Substitutions in a minibinder against the NDUFA2/B8 subunit

The target is the NDUFA2/B8 subunit of NADH:ubiquinone oxidoreductase (respiratory complex I) from Moesziomyces, or possibly one domain of it.

Target sequence: MSANALTRAFPKALKEVRLHLCQTGQASAGARKFLESNYKPIKQSNPDVPFLVREASGTPARAFARFERGVEKRVELDGLSSADVEKKIGELLSSSA

The site comprises a helical stretch from K33 to K40, a strand from V53 to A56, and the loop residues Q23 and S57. The binder has 75 residues, and its third strand pairs with the target strand.

Starting binder: GPDEPYLRISIERDEEDDEVLAWFYLQRGDERELLMLLAAKTYEQAREKARKVARRYRERGYRYRVYVDGEEIDD

The two are predicted to dock like this:
């Protein structure tokens, strides 16, 4: 198993990823660090899959994955370390629809 | 309207990868959406890339603001 599933090609069924977080809150610090380390590799490896990041004051950190046929899954990321965020998002994106 | 968007450009060093990152956001009120992330070897190169992107948005009627390591600059 690779050390980071997020830097590999996403499943074909995955159509969109959304990430929401607070730009300054401590509970989103792990998600923000995750972005600093992973956004560029993700976009380079999967340029055709929208990876949408929205930041707003007070927003709990969450990720959403939209798959084929309208299937959508969500994971809560608030308060997690960057390593745990990476693990949770990797699991979300590699899960079956 | 009261939430007219503008381009927010944040330039900061990524010491882990020894590079400078330019984060480009569409800012609306207290929310922002990440549009792109560009890397450069130096702050000067990152600012040059930022100016090119900012020009495109300016031509489309957007205001923009540039921050280097958290401090707004006149770029």
């Amino acid at each position: 198993m690779s050390a980071n599933a997020l830097t590999r090609a996403f499943p074909k069924a995955l159509k969109e990823v959304r990430l929401h977080l607070c730009q300054t809150g401590q509970a989103s610090a792990g998600a923000r660090k995750f972005l600093e380390s992973n956004y560029k590799p993700i976009k380079q490896s999967n340029p055709d899959v929208p990876f949408l990041v929205r930041e707003a004051s007070g927003t709990p950190a969450r990720a959403f994955a939209r798959f084929e046929r309208g299937v959508e899954k969500r994971v809560e990321l608030d308060g997690l370390s960057s390593a745990d965020v990476e693990k949770k998002i990797g699991e979300l994106l590699s899960s079956s629809a | 309207g009261p939430d007219e968007p503008y381009l927010r450009i944040s330039i900061e060093r990524d010491e882990e990868d020894d590079e400078v990152l330019a984060w480009f956001y569409l800012q609306r009120g207290d929310e922002r959406e990440l549009l792109m992330l560009l890397a450069a070897k130096t702050y000067e190169q990152a600012r040059e890339k930022a100016r090119k992107v900012a020009r495109r948005y300016r031509e489309r009627g957007y205001r923009y603001r540039v921050y280097v390591d958290g401090e707004e600059i006149d770029d």

All structures and binding effects are computational predictions, not measurements. Each step alters the binder and is compared with the template, the best design so far.

Step 1 combines D14→N/W23→N/R32→H/L37→W. D14 grazes target E36, W23 rests against it, and L37 lies on target Y39. R32 touches target Q23 and holds target E55 by a salt bridge and backbone hydrogen bonding. Predicted affinity is compromised, and the template stays. The variant cannot be placed reliably. Lost charge pairing and altered packing are plausible causes, but no single substitution can be blamed.

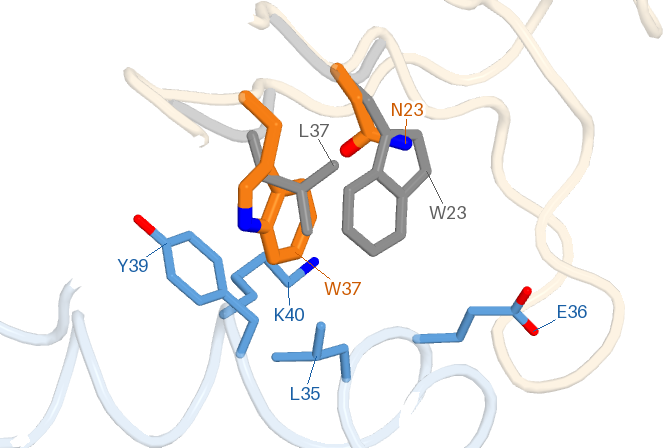
L37→W and W23→N, laid onto the earlier pose near target L35, E36, Y39 and K40, with old side chains gray, new ones orange and target residues blue. These views use one predicted model apiece and draw its polar contacts as dashes; the text counts only contacts that most of the models share.

Step 2, E31→M, replaces a third-strand glutamate lying against target A56. It appears to improve predicted binding and enters the template. M31 reaches target R54 as well as A56. Elsewhere, binder D17 gains a salt bridge to target K40, W23 meets target Y39, and D30 bonds backbone to backbone with target S57. An uncharged side chain may sit more comfortably on this strand, near target E55.

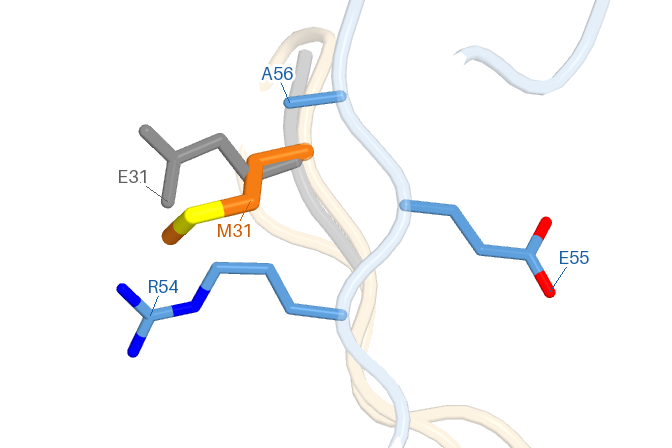
E31→M beside target R54, E55 and A56.

Step 3, M31→A, shortens the side chain covering target R54 and A56. So edited, the binder is predicted to bind about as strongly, and M31 is retained. A31 touches only A56, and binder E33 no longer packs against target R54. The previous gain may therefore owe more to removing glutamate than to methionine's reach.

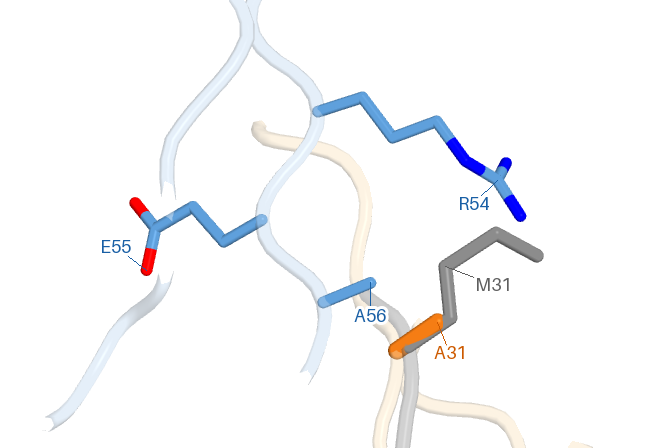
M31→A beside target R54, E55 and A56.

Step 4, D30→L, changes a loop residue that rests on target S57 and hydrogen-bonds through its backbone to target S57 and Q23. Predicted affinity is compromised, so D30 stays. No dependable arrangement emerges for the complex. Aspartate often stabilizes tight turns, and leucine may disturb the shape that presents this backbone.

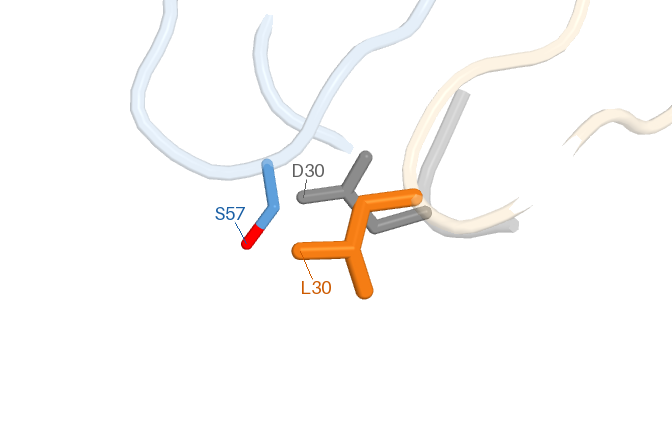
D30→L beside target S57.

Step 5, E19→Y, replaces a loop glutamate salt-bridged to target K40. It appears to impair predicted binding and is dropped. Y19 packs against the lysine, but that contact probably cannot make up for the lost charge pair.

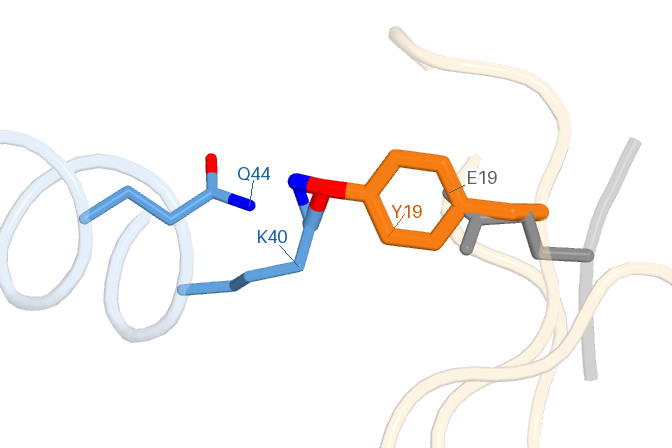
E19→Y near target K40 and Q44.

Step 6 is L34→F. This third-strand leucine nestles against target Y39 and V53 and shares backbone hydrogen bonding with V53. With the substitution, the binder is expected to bind far less strongly, and L34 stays. The variant's placement is uncertain. A rigid ring may be too bulky where the target's helix and strand meet.

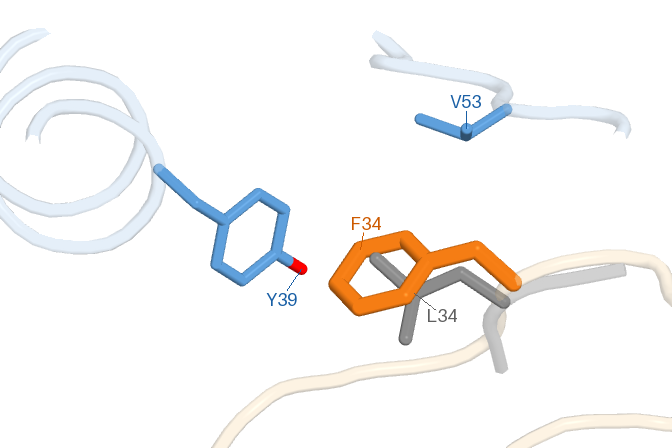
L34→F beside target Y39 and V53.

Step 7 combines E19→D/W23→L/D30→M/R32→E. E19 pairs with target K40, W23 covers target L35, E36 and Y39, D30 engages target Q23 and S57, and R32 pairs with target E55. Predicted affinity is severely compromised, and the set is discarded. No credible docking remains. Glutamate at 32 could repel target E55, and leucine offers less surface than tryptophan, but the effects cannot be separated.

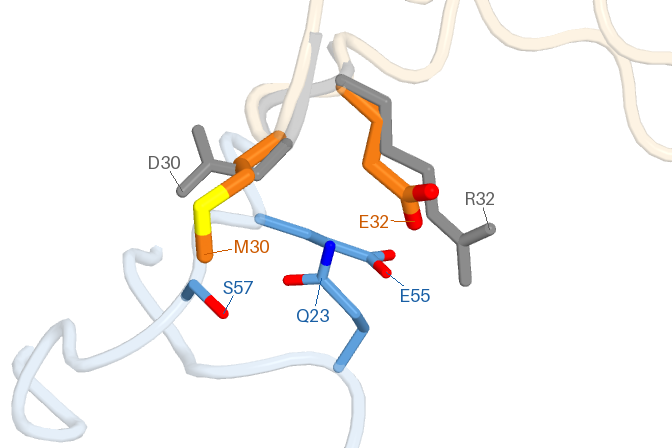
D30→M and R32→E, laid onto the earlier pose near target Q23, E55 and S57.

Step 8, L34→S, puts a small polar residue in place of the leucine on target Y39 and V53. It appears to impair predicted binding severely, leaving the template unchanged. The complex has no well-defined pose. Serine probably leaves the hydrophobic patch unfilled, which with step 6 suggests a narrow size preference.

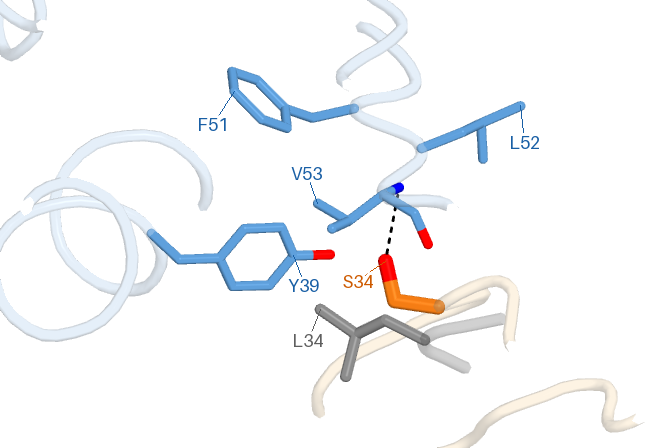
L34→S near target Y39, F51, L52 and V53.

Step 9, L21→N, alters a second-strand residue with no lasting target contact. The edited binder is predicted to bind far more strongly and becomes the template. N21 hydrogen-bonds to target K40, and binder E16 now packs against target S37. The amide likely gives the lysine's charged tip a partner that leucine cannot provide.

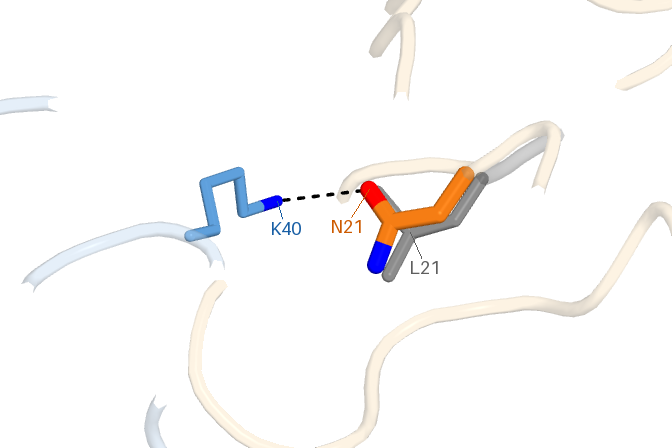
L21→N beside target K40.

Step 10 combines D14→Y/E16→R/D17→L/A39→L. In the template, D14 and D17 form salt bridges with target K40, E16 hydrogen-bonds to target S37, and A39 only brushes K40. Predicted affinity is severely compromised, and none of these is kept. Y14 lies on target E36 and L39 on K40, while R16 and L17 make no persistent contact. Binder N21 also loses its hydrogen bond. Stripping polar partners from K40 is a likely cause, though no substitution is isolated.

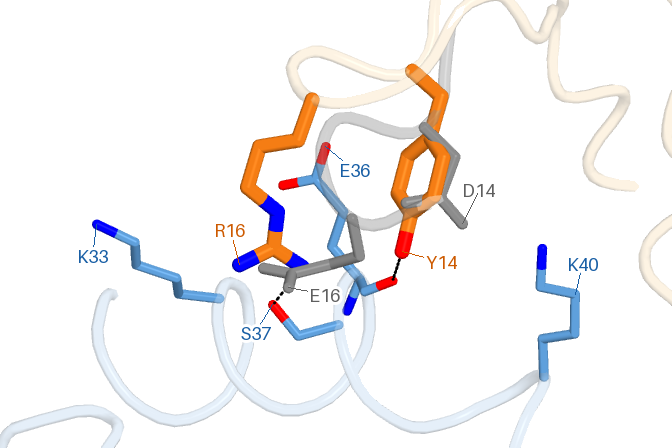
D14→Y and E16→R near target K33, E36, S37 and K40.

Step 11, R60→K, changes a residue in the binder's helix that makes no regular contact with the target. It appears to have essentially no effect on predicted binding, and R60 stays. K60 is likewise outside the interface and preserves the charge, which probably explains the tolerance.

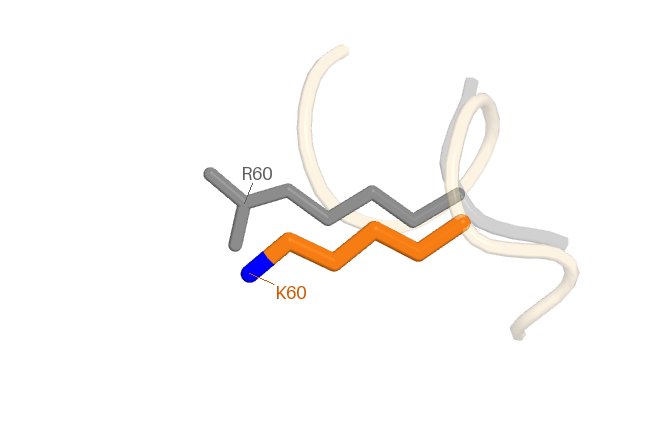
R60→K, with no target residue close enough to be drawn.

Step 12 combines D14→E/D17→N/L34→D/L37→I. Both aspartates pair with target K40, L34 sits on target Y39 and V53, and L37 lies against Y39 and K40. With these substitutions, the binder is expected to bind far less strongly, so the template stands. Its position on the target becomes unresolved. Given steps 6 and 8, a charge at 34 is the leading suspect, although the other changes may contribute.

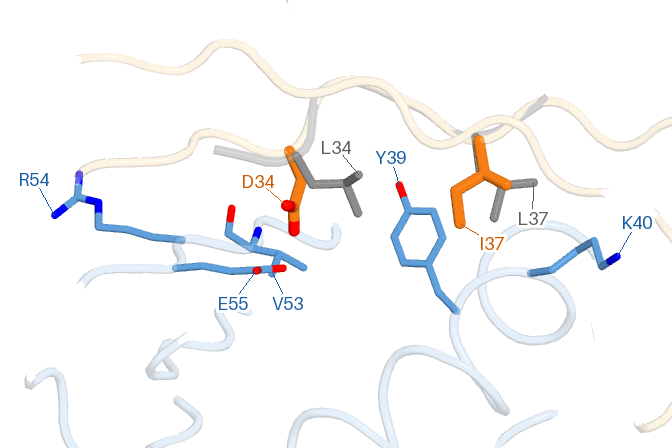
L34→D and L37→I, laid onto the earlier pose near target Y39, K40 and V53.

Step 13, E19→N, exchanges the glutamate paired with target K40 for a shorter, neutral amide. Predicted affinity is compromised, and E19 remains. N19 makes only glancing contact with the lysine. Together with step 5, this suggests that the position needs a negative charge within reach of K40.

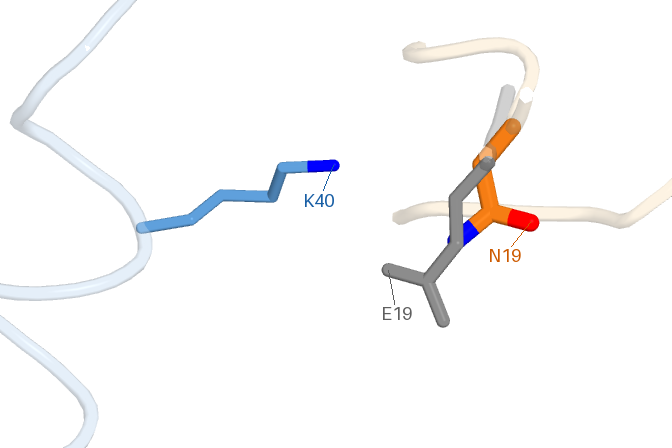
E19→N beside target K40.

Step 14, A39→P, changes a third-strand residue that just skims target K40. It appears to leave predicted binding about the same and is not adopted. P39 touches the lysine just as lightly. Proline often disrupts strands, but this peripheral position seems to accommodate it.

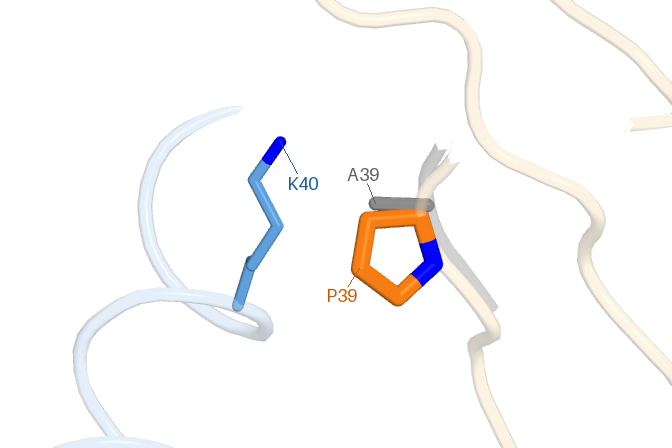
A39→P beside target K40.

Step 15, L34→M, exchanges the leucine on target Y39 and V53 for an unbranched residue of similar size. The edited binder is predicted to bind less strongly, so leucine stays. M34 preserves the packing and backbone bonding, while binder N21 and R32 add packing on target K40 and Q23, respectively. These contacts do not explain the decline. Flexible methionine may simply fit less snugly.

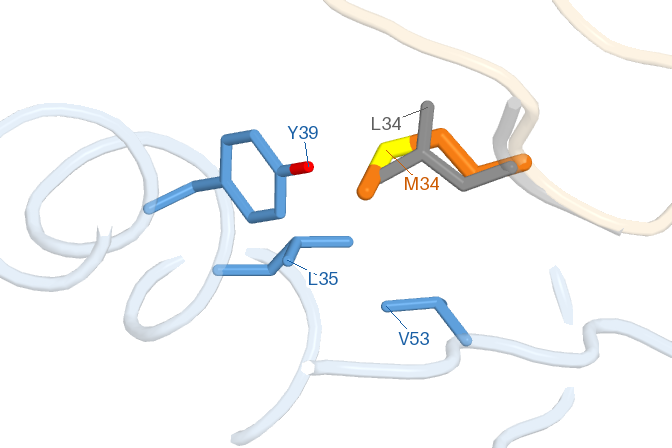
L34→M near target L35, Y39 and V53.

Step 16 combines E16→K/A39→P/R60→K/R65→I. E16 touches and hydrogen-bonds to target S37, A39 grazes target K40, and neither arginine has a stable target contact. Predicted affinity is improved, and all four enter the template. K16 rests on S37 and hydrogen-bonds to its backbone, binder E15 gains a hydrogen bond to S37, and N21 adds packing on K40. P39 remains marginal, and K60 and I65 stay clear of the target. Since A39→P and R60→K are each roughly neutral alone, the rearranged loop is a plausible source of the gain, but neither E16→K nor R65→I is tested separately.

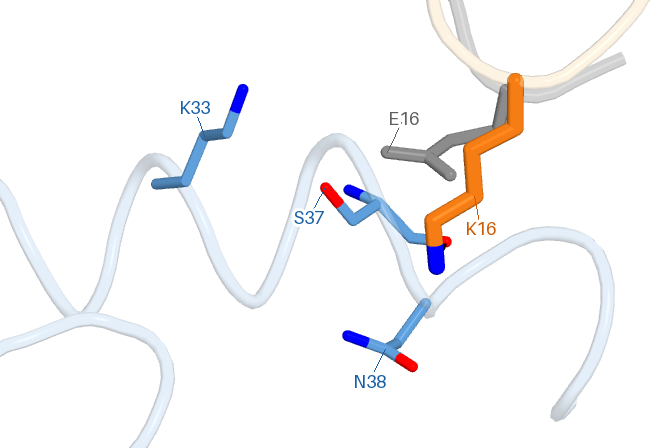
E16→K near target K33, S37 and N38.

The best design overall carries E16→K/L21→N/E31→M/A39→P/R60→K/R65→I. It has a confidently modelled interface and is predicted to bind far better than the starting binder.

Final binder: GPDEPYLRISIERDEKDDEVNAWFYLQRGDMRELLMLLPAKTYEQAREKARKVARRYREKGYRYIVYVDGEEIDD

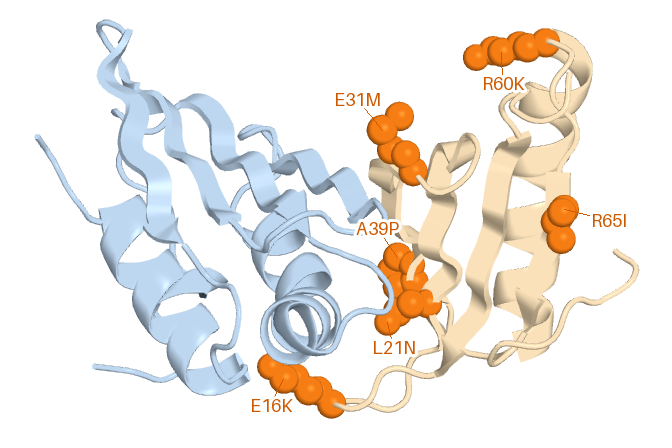
The final complex, with the target pale blue, the binder pale orange and side chains that differ from the start as orange spheres.

The predictions favor a binder that pairs backbone with target V53, E55 and S57 and places leucine at 34 against target Y39 and V53. They favor surrounding target K40 with acidic residues at 14, 17 and 19 and a hydrogen-bonding amide at 21. Aspartate is preferred to leucine at 30, and position 31 does well with uncharged methionine or alanine.

The best model also covers the target helix with binder W23 and L37, engages target E55 with Y25 and R32, pairs E33 with target R54, and reaches target S37 with E15 and K16, though none of these is tested alone. Positions 39 and 60 tolerate the single substitutions tried. The changes to avoid, on these predictions, are aromatic, polar or more flexible replacements for L34, leucine at 30, and trading the salt bridges around target K40 for neutral contacts.